The starting design is an antibody Fv modelled against large ribosomal subunit protein uL24 from Wolbachia pipientis wMel. It sits mainly on one target loop, which its heavy and light chains hold between them.

Target: MSAKIKSGDDVIVLTGKDKGKIGKVIKVIARDAKKKVIVSGVNVHKRHTKPKAGSSGGILNKELAIDISNVATLDPKYKTPTRVGFKVIDGRKVRFAKVSGEVID

Starting design: VH: QVQLQQSGPRLVRPSQTLSLTCAISGDSIDSEPVFWSWIRQSPSRGLEWLGRTFYRSKWHNDYAVSVKSRITVNPDTSRNQFTLQLNSVTPEDTALYYCARETILPDGTPGVYIDYWGQGTLVTVSS VL: QSALTQPASVSGSPGQSITISCTGTSSEVKDLNSVNWYQQHPDKAPKVLLYEDSKRASGVSSRFSGSKSGNTASLTISGLQAEDQADYHCSSLLSNYYVVFGGGTKLTVL

Structure prediction before any mutation:
């Protein structure tokens, strides 16, 4: 199955408190039928870390997952939300942004 | 406040190159997420978008199909300006030419609009 | 040929409301994207009135409103005033972010 959104992609948040934020996909979580993504700088929450040997613990900011339907790929040319298509170039299946036609891969 | 100041000759002979300059104040030509465009207006065709230059990690151009074989839009970062060159002009290229800034929609919805226009330059193509 | 169709002219008396339409007429614009409206007084450059169908640009009176239904967008001017006499242009995007304009509408205030 070809993935439309992959780690390292630039995406924009479409809904919620982070609407309009742009970030890179850190991780795609594809458990069961409901896909989620972790996006740099998006859905940031405080986490308490427990003390360990050699470490005092503390409070860290951590990106939590959001539903993949809440983000869109950024078109590499216009830097605006785009749908993603697939085409074959030089015998390879590649992703392209439907808005500009530019290859994402 | 952004201002666009146009300059260039007002009379061009057929088959020659129409060349206009747009100087930008209050913004930088390599700003994101804006675009820098040329538009012309004539009684027979109304407003006609010609093309743009813009910076997104590198310089890009888009040109309207009707003129893409003859048009070049070039940025000049050192002077903070951009130019229109339209080659092989005919009397049908006689029009009022505007430079403009386009910007994306604030909420990330796909779309652009023109938020600033230059003052306009009437260019006549005549033998 | 223009991909967006506007009436060539409309008129109204002071205090009335008028509406100017903008209709996508080609396959490239029949899913009419965000529509913008520009006002142009004689011998002046156009200026943005509305963007994204109905959002007013900074400093634009609430007498100007916009809507979109199907492949037709509308600009409505309520409480018509003499200073509203101008040309009005709609614009939208083709599928590849290229800009297209309507043919323009001349508004006469009687």

Binder residues carry the prefix H: or L: for the heavy or light chain, and target residues have none. Numbering runs sequentially along each chain. All structures, and the effect of every substitution, come from computation rather than measurement.

The interface centres on target K77 and Y78. H:F35 in CDR-H1 lies against Y78. In CDR-H2, H:F54 touches both residues, H:H60 rests on K77, and H:R56 contacts K77 and K79 while hydrogen-bonding to the Y78 backbone. Framework residue H:D62 forms a salt bridge with K77 and a hydrogen bond with Y78. From CDR-L3, L:Y97 meets Y78, T80 and V99 and hydrogen-bonds to T80. Each design is built on and compared with the baseline, the best design so far.

The first design, L:N96L/L:Y97R, ranks worse than the start. L:N96 only grazes Y78 and V99 in the baseline, whereas L:Y97 supplies both ring packing and a hydrogen bond. Losing the tyrosine is the likelier cause, but the substitutions come together and the new complex cannot be placed reliably.

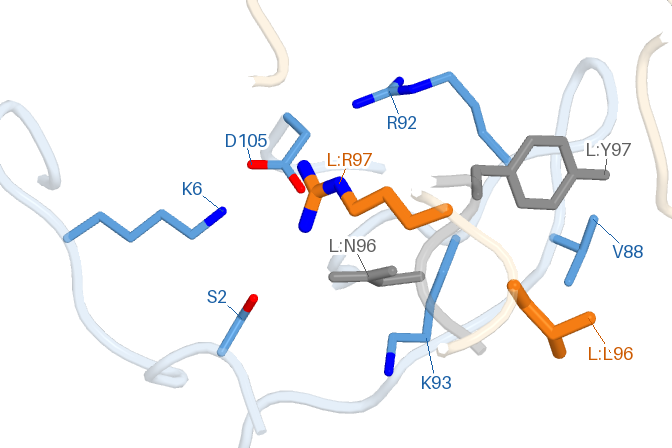
L:N96L/L:Y97R near target residues including K6, R92 and K93, with the old binder laid onto the new pose, old side chains gray, new ones orange and target residues blue. Only one of the repeated predictions is pictured each time, with dashes for its possible hydrogen bonds; the description keeps to bonds found in a majority of the models.

With H:H60L/L:D31R, predicted binding is about the same, and the baseline stays. Leucine only brushes K77, where the histidine rests against it, and H:F54 and H:R56 also lose their packing on that lysine. Neither L:D31 nor L:R31 makes a lasting contact. Some of the packing around K77 therefore seems dispensable.

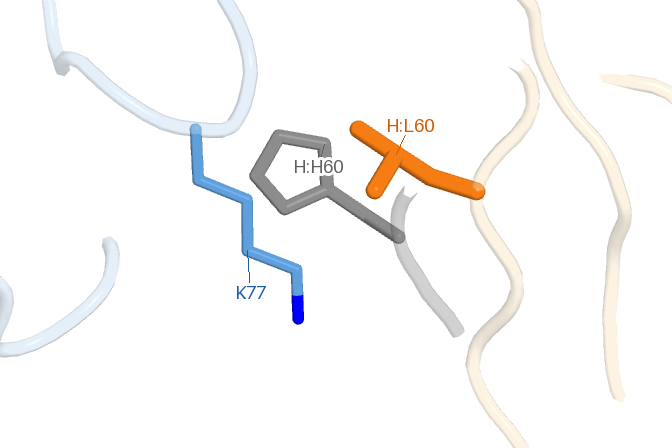
H:H60L beside target K77.

H:F54E gives a poorer predicted binder. The phenylalanine covers K77 and Y78, and with glutamate no dependable pose emerges. An acid might seem a natural partner for K77, but H:D62 already fills that role, and the nonpolar face of the ring probably matters more.

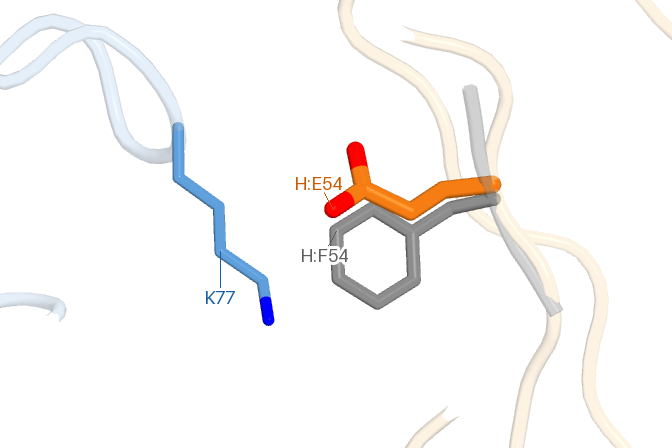
H:F54E and target K77, with the old binder superimposed on the new pose.

H:F54A/H:G108V is expected to hurt. Alanine removes the ring from K77 and Y78, while valine replaces a CDR-H3 glycine that skims I12 and P81. The new pose is too uncertain to read. The result agrees with a need for H:F54, although the valine may contribute.

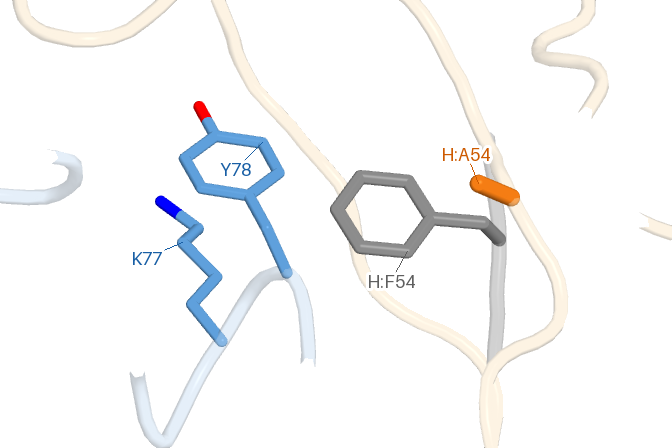
H:F54A with target K77 and Y78.

For L:N96K/L:Y98R, predicted binding is weaker. Both original residues touch Y78 lightly, and L:N96 also grazes V99. The variant has no reliable placement, and such slight contacts do not explain the loss.

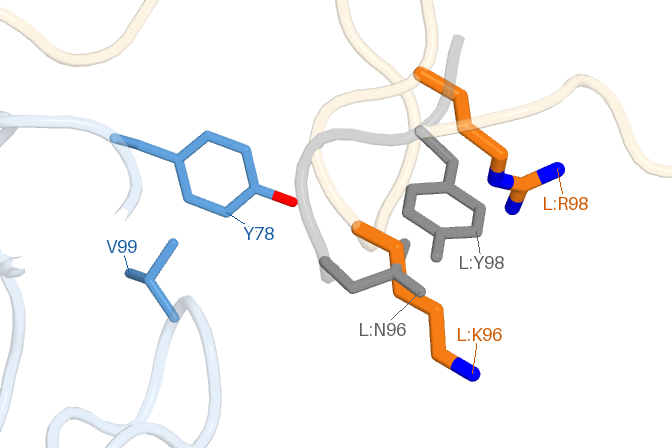
L:N96K/L:Y98R with target Y78 and V99.

H:G108L is expected to be a stronger binder and becomes the baseline. Where glycine hardly reaches I12 and P81, leucine settles against target L14, A72, P81 and T82. Its branched hydrocarbon side chain suits this largely nonpolar patch, and it probably gives CDR-H3 a foothold beyond K77 and Y78.

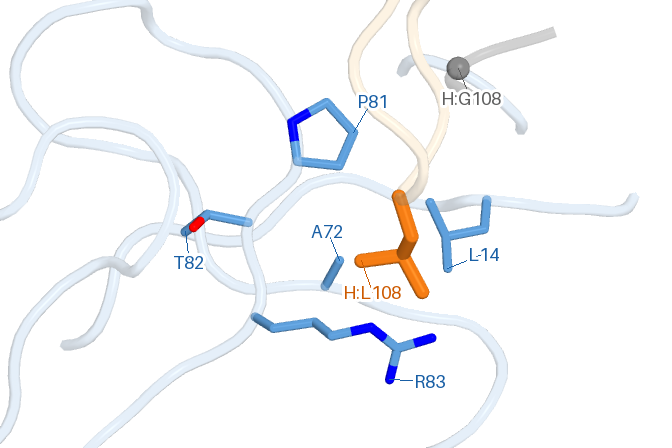
H:G108L among target L14, A72, P81, T82 and R83, with the old binder laid onto the new pose.

Adding H:P106L/H:D107T makes predicted binding far stronger, and both are carried forward. The old residues only brush P81. The new contacts are light too: H:L106 skims target L14, T80 and P81, and H:T107 skims P81. Their neighbour H:L108, however, gains packing against R83. Removing proline's backbone constraint, or a charge beside a nonpolar patch, may let the loop sit better. The direct contacts hardly account for so large a gain, and neither substitution can be credited alone.

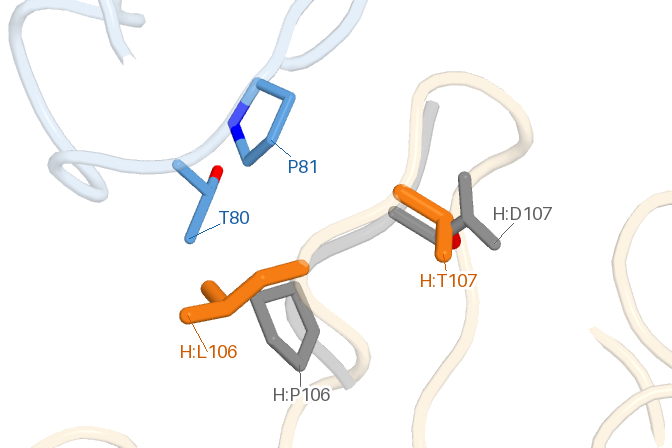
H:P106L/H:D107T beside target T80 and P81.

H:D30T/L:N96K ranks slightly worse and is set aside. Heavy position 30 makes no consistent contact with either side chain. In the current baseline, L:N96 uses its backbone to hydrogen-bond with Y78 and with the V99 backbone, and it rests against S100. Lysine keeps only a glancing contact with V99. The lost bonds may explain the small decline, though the two substitutions are not separated here.

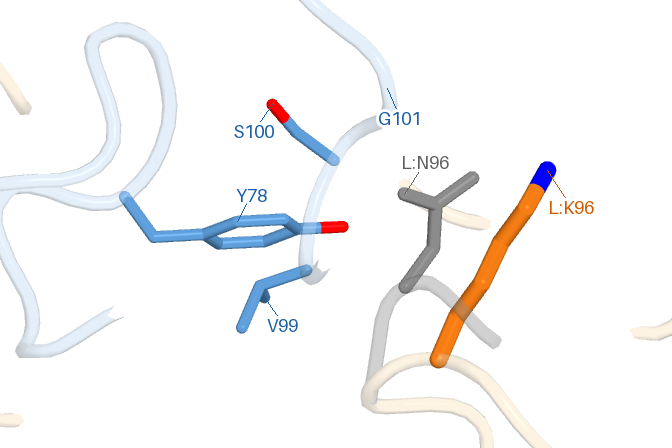
L:N96K with target Y78, V99, S100 and G101.

The design H:R56Y/L:N96L is expected to be a weaker binder. Tyrosine spreads across target P76 through K79 but lacks the arginine's hydrogen bond to the Y78 backbone. Leucine lies against V99 without the backbone bonds of L:N96. A new salt bridge from H:E32 to K79 and packing of H:L108 on P81 do not rescue the design. Broader contact seems a poor exchange for well-placed hydrogen bonds here.

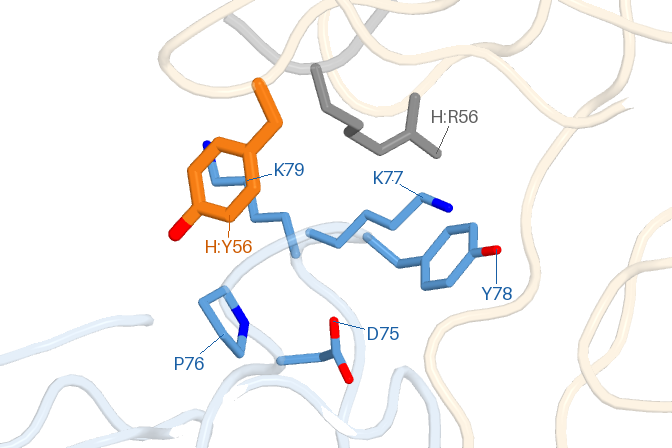
H:R56Y along target D75, P76, K77, Y78 and K79.

H:I104V/L:Y98R ranks slightly better and becomes the baseline. Valine, like isoleucine, just reaches T80, and light position 98 has no persistent contact before or after. Nearby, L:N96 gains a hydrogen bond to Y78. The benefit may be indirect and cannot be assigned to either substitution.

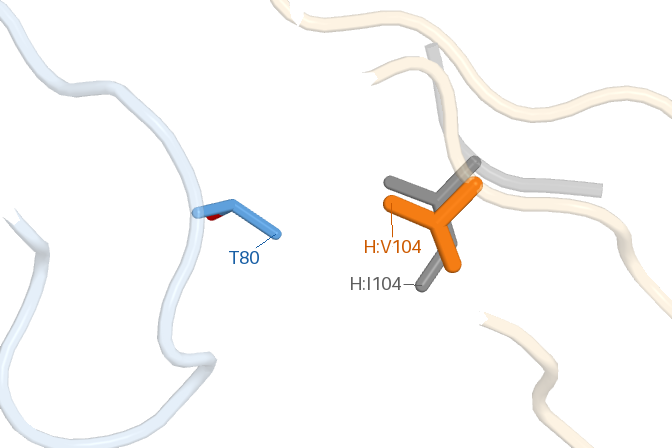
H:I104V beside target T80.

The reversion H:L108G yields a far poorer predicted binder. In the baseline, leucine lies against T82 and R83, and its backbone hydrogen-bonds to R83. Glycine keeps none of this. H:L106 also leaves P81, and L:N96 loses its hydrogen bonds to Y78. New contacts to K77 and K79 do not compensate. This single substitution suggests that the leucine both anchors CDR-H3 and steadies the wider interface.

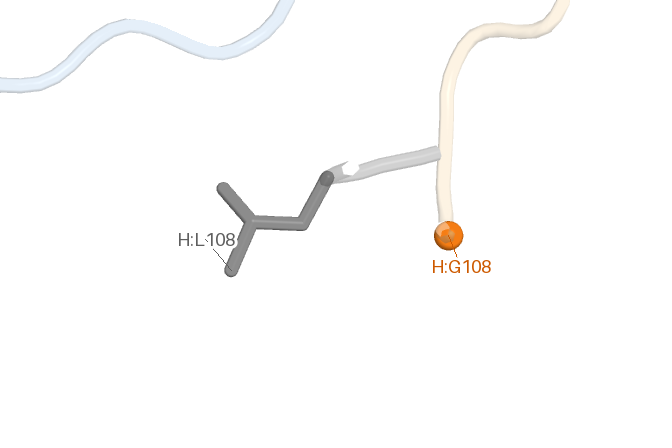
H:L108G, with the old binder laid onto the new pose and no target residue near enough to draw.

Predicted binding is far weaker with H:R56D/H:L108Q. Aspartate is shorter than arginine and cannot donate its hydrogen bond to the Y78 backbone. Glutamine puts a polar amide where leucine meets T82 and R83. Either change could be costly, and no trustworthy pose is available to tell them apart.

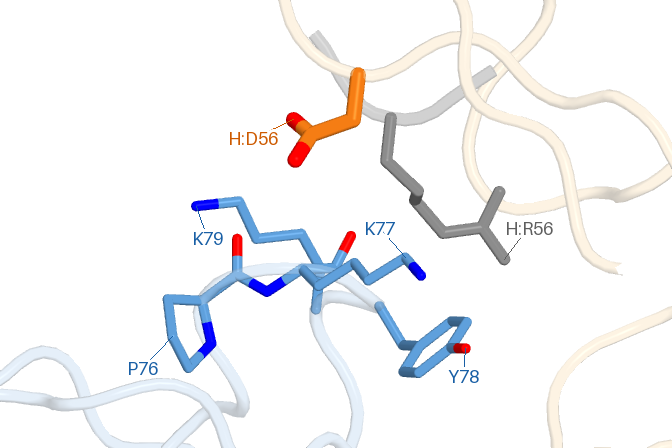
H:R56D with target P76, K77, Y78 and K79.

H:L106Y/H:T107I ranks far worse. The baseline's H:L106 fits against I12 and P81, but tyrosine lands on Y78 and K79 as the pose shifts. Isoleucine loses the threonine's faint contact with P81. H:F35 and H:R56 both let go of Y78, and new interactions, including a salt bridge from H:K58 to E102, do not make up for it. The larger ring may not fit where leucine does, although the isoleucine may share responsibility.

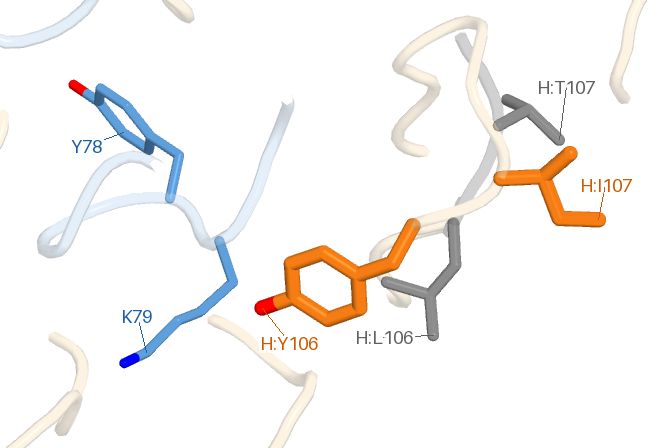
H:L106Y/H:T107I with target Y78 and K79, the old binder superimposed on the new pose.

L:N96K alone leaves predicted binding essentially unchanged and is not kept. Lysine loses the asparagine's side-chain contacts with Y78 but retains the backbone hydrogen bonds to Y78 and V99 and rests on S100. H:N61 also gains a backbone hydrogen bond to K77. In this setting, the backbone at light position 96 seems to matter more than the side chain. The design contains both L:K96 and L:R98, the pair that ranks worse on the starting design, so their effect appears to depend on the rest of the binder.

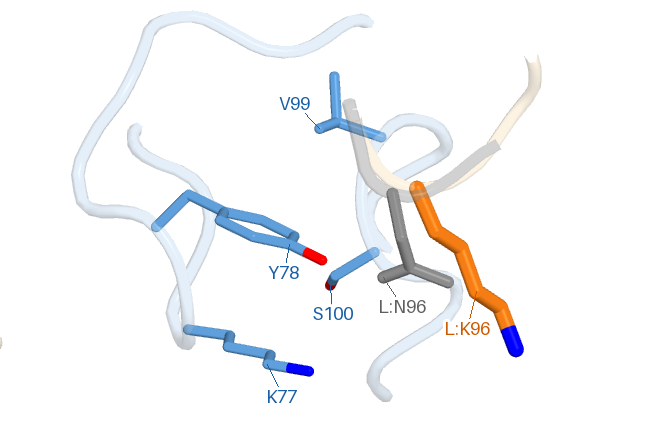
L:N96K with target K77, Y78, V99 and S100.

The best design overall carries H:I104V/H:P106L/H:D107T/H:G108L/L:Y98R. It ranks far better than the start, and its interface is predicted with moderate confidence.

Final design: VH: QVQLQQSGPRLVRPSQTLSLTCAISGDSIDSEPVFWSWIRQSPSRGLEWLGRTFYRSKWHNDYAVSVKSRITVNPDTSRNQFTLQLNSVTPEDTALYYCARETVLLTLTPGVYIDYWGQGTLVTVSS VL: QSALTQPASVSGSPGQSITISCTGTSSEVKDLNSVNWYQQHPDKAPKVLLYEDSKRASGVSSRFSGSKSGNTASLTISGLQAEDQADYHCSSLLSNYRVVFGGGTKLTVL

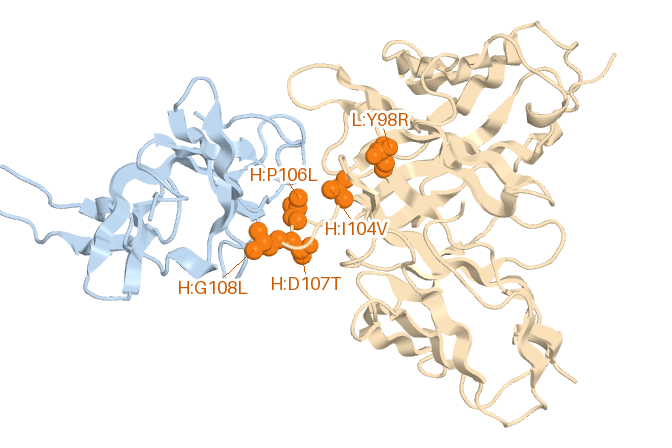
The whole final complex, with the target pale blue, the binder pale orange and side chains that differ from the start as orange spheres.

The predictions favor a binder that holds two neighbouring parts of this target. Around K77 and Y78, they favor aromatic rings at H:F54 and L:Y97 and a long hydrogen-bond donor at H:R56, although only H:F54 is varied alone. H:F35 and the acidic H:D62 complete this site but are never substituted. Light position 96 can be asparagine or lysine when its backbone stays bonded to Y78 and V99.

Along target I12 and P81 through R83, the predictions favor medium-sized aliphatic side chains from CDR-H3. The clearest case is H:L108, followed by H:L106 together with H:T107. The changes to avoid are removing the ring at heavy position 54 and the side chain at heavy position 108. Paired substitutions also argue against a polar residue at 108, a bulky aromatic at 106, and trading the hydrogen bonds around Y78 for extra packing.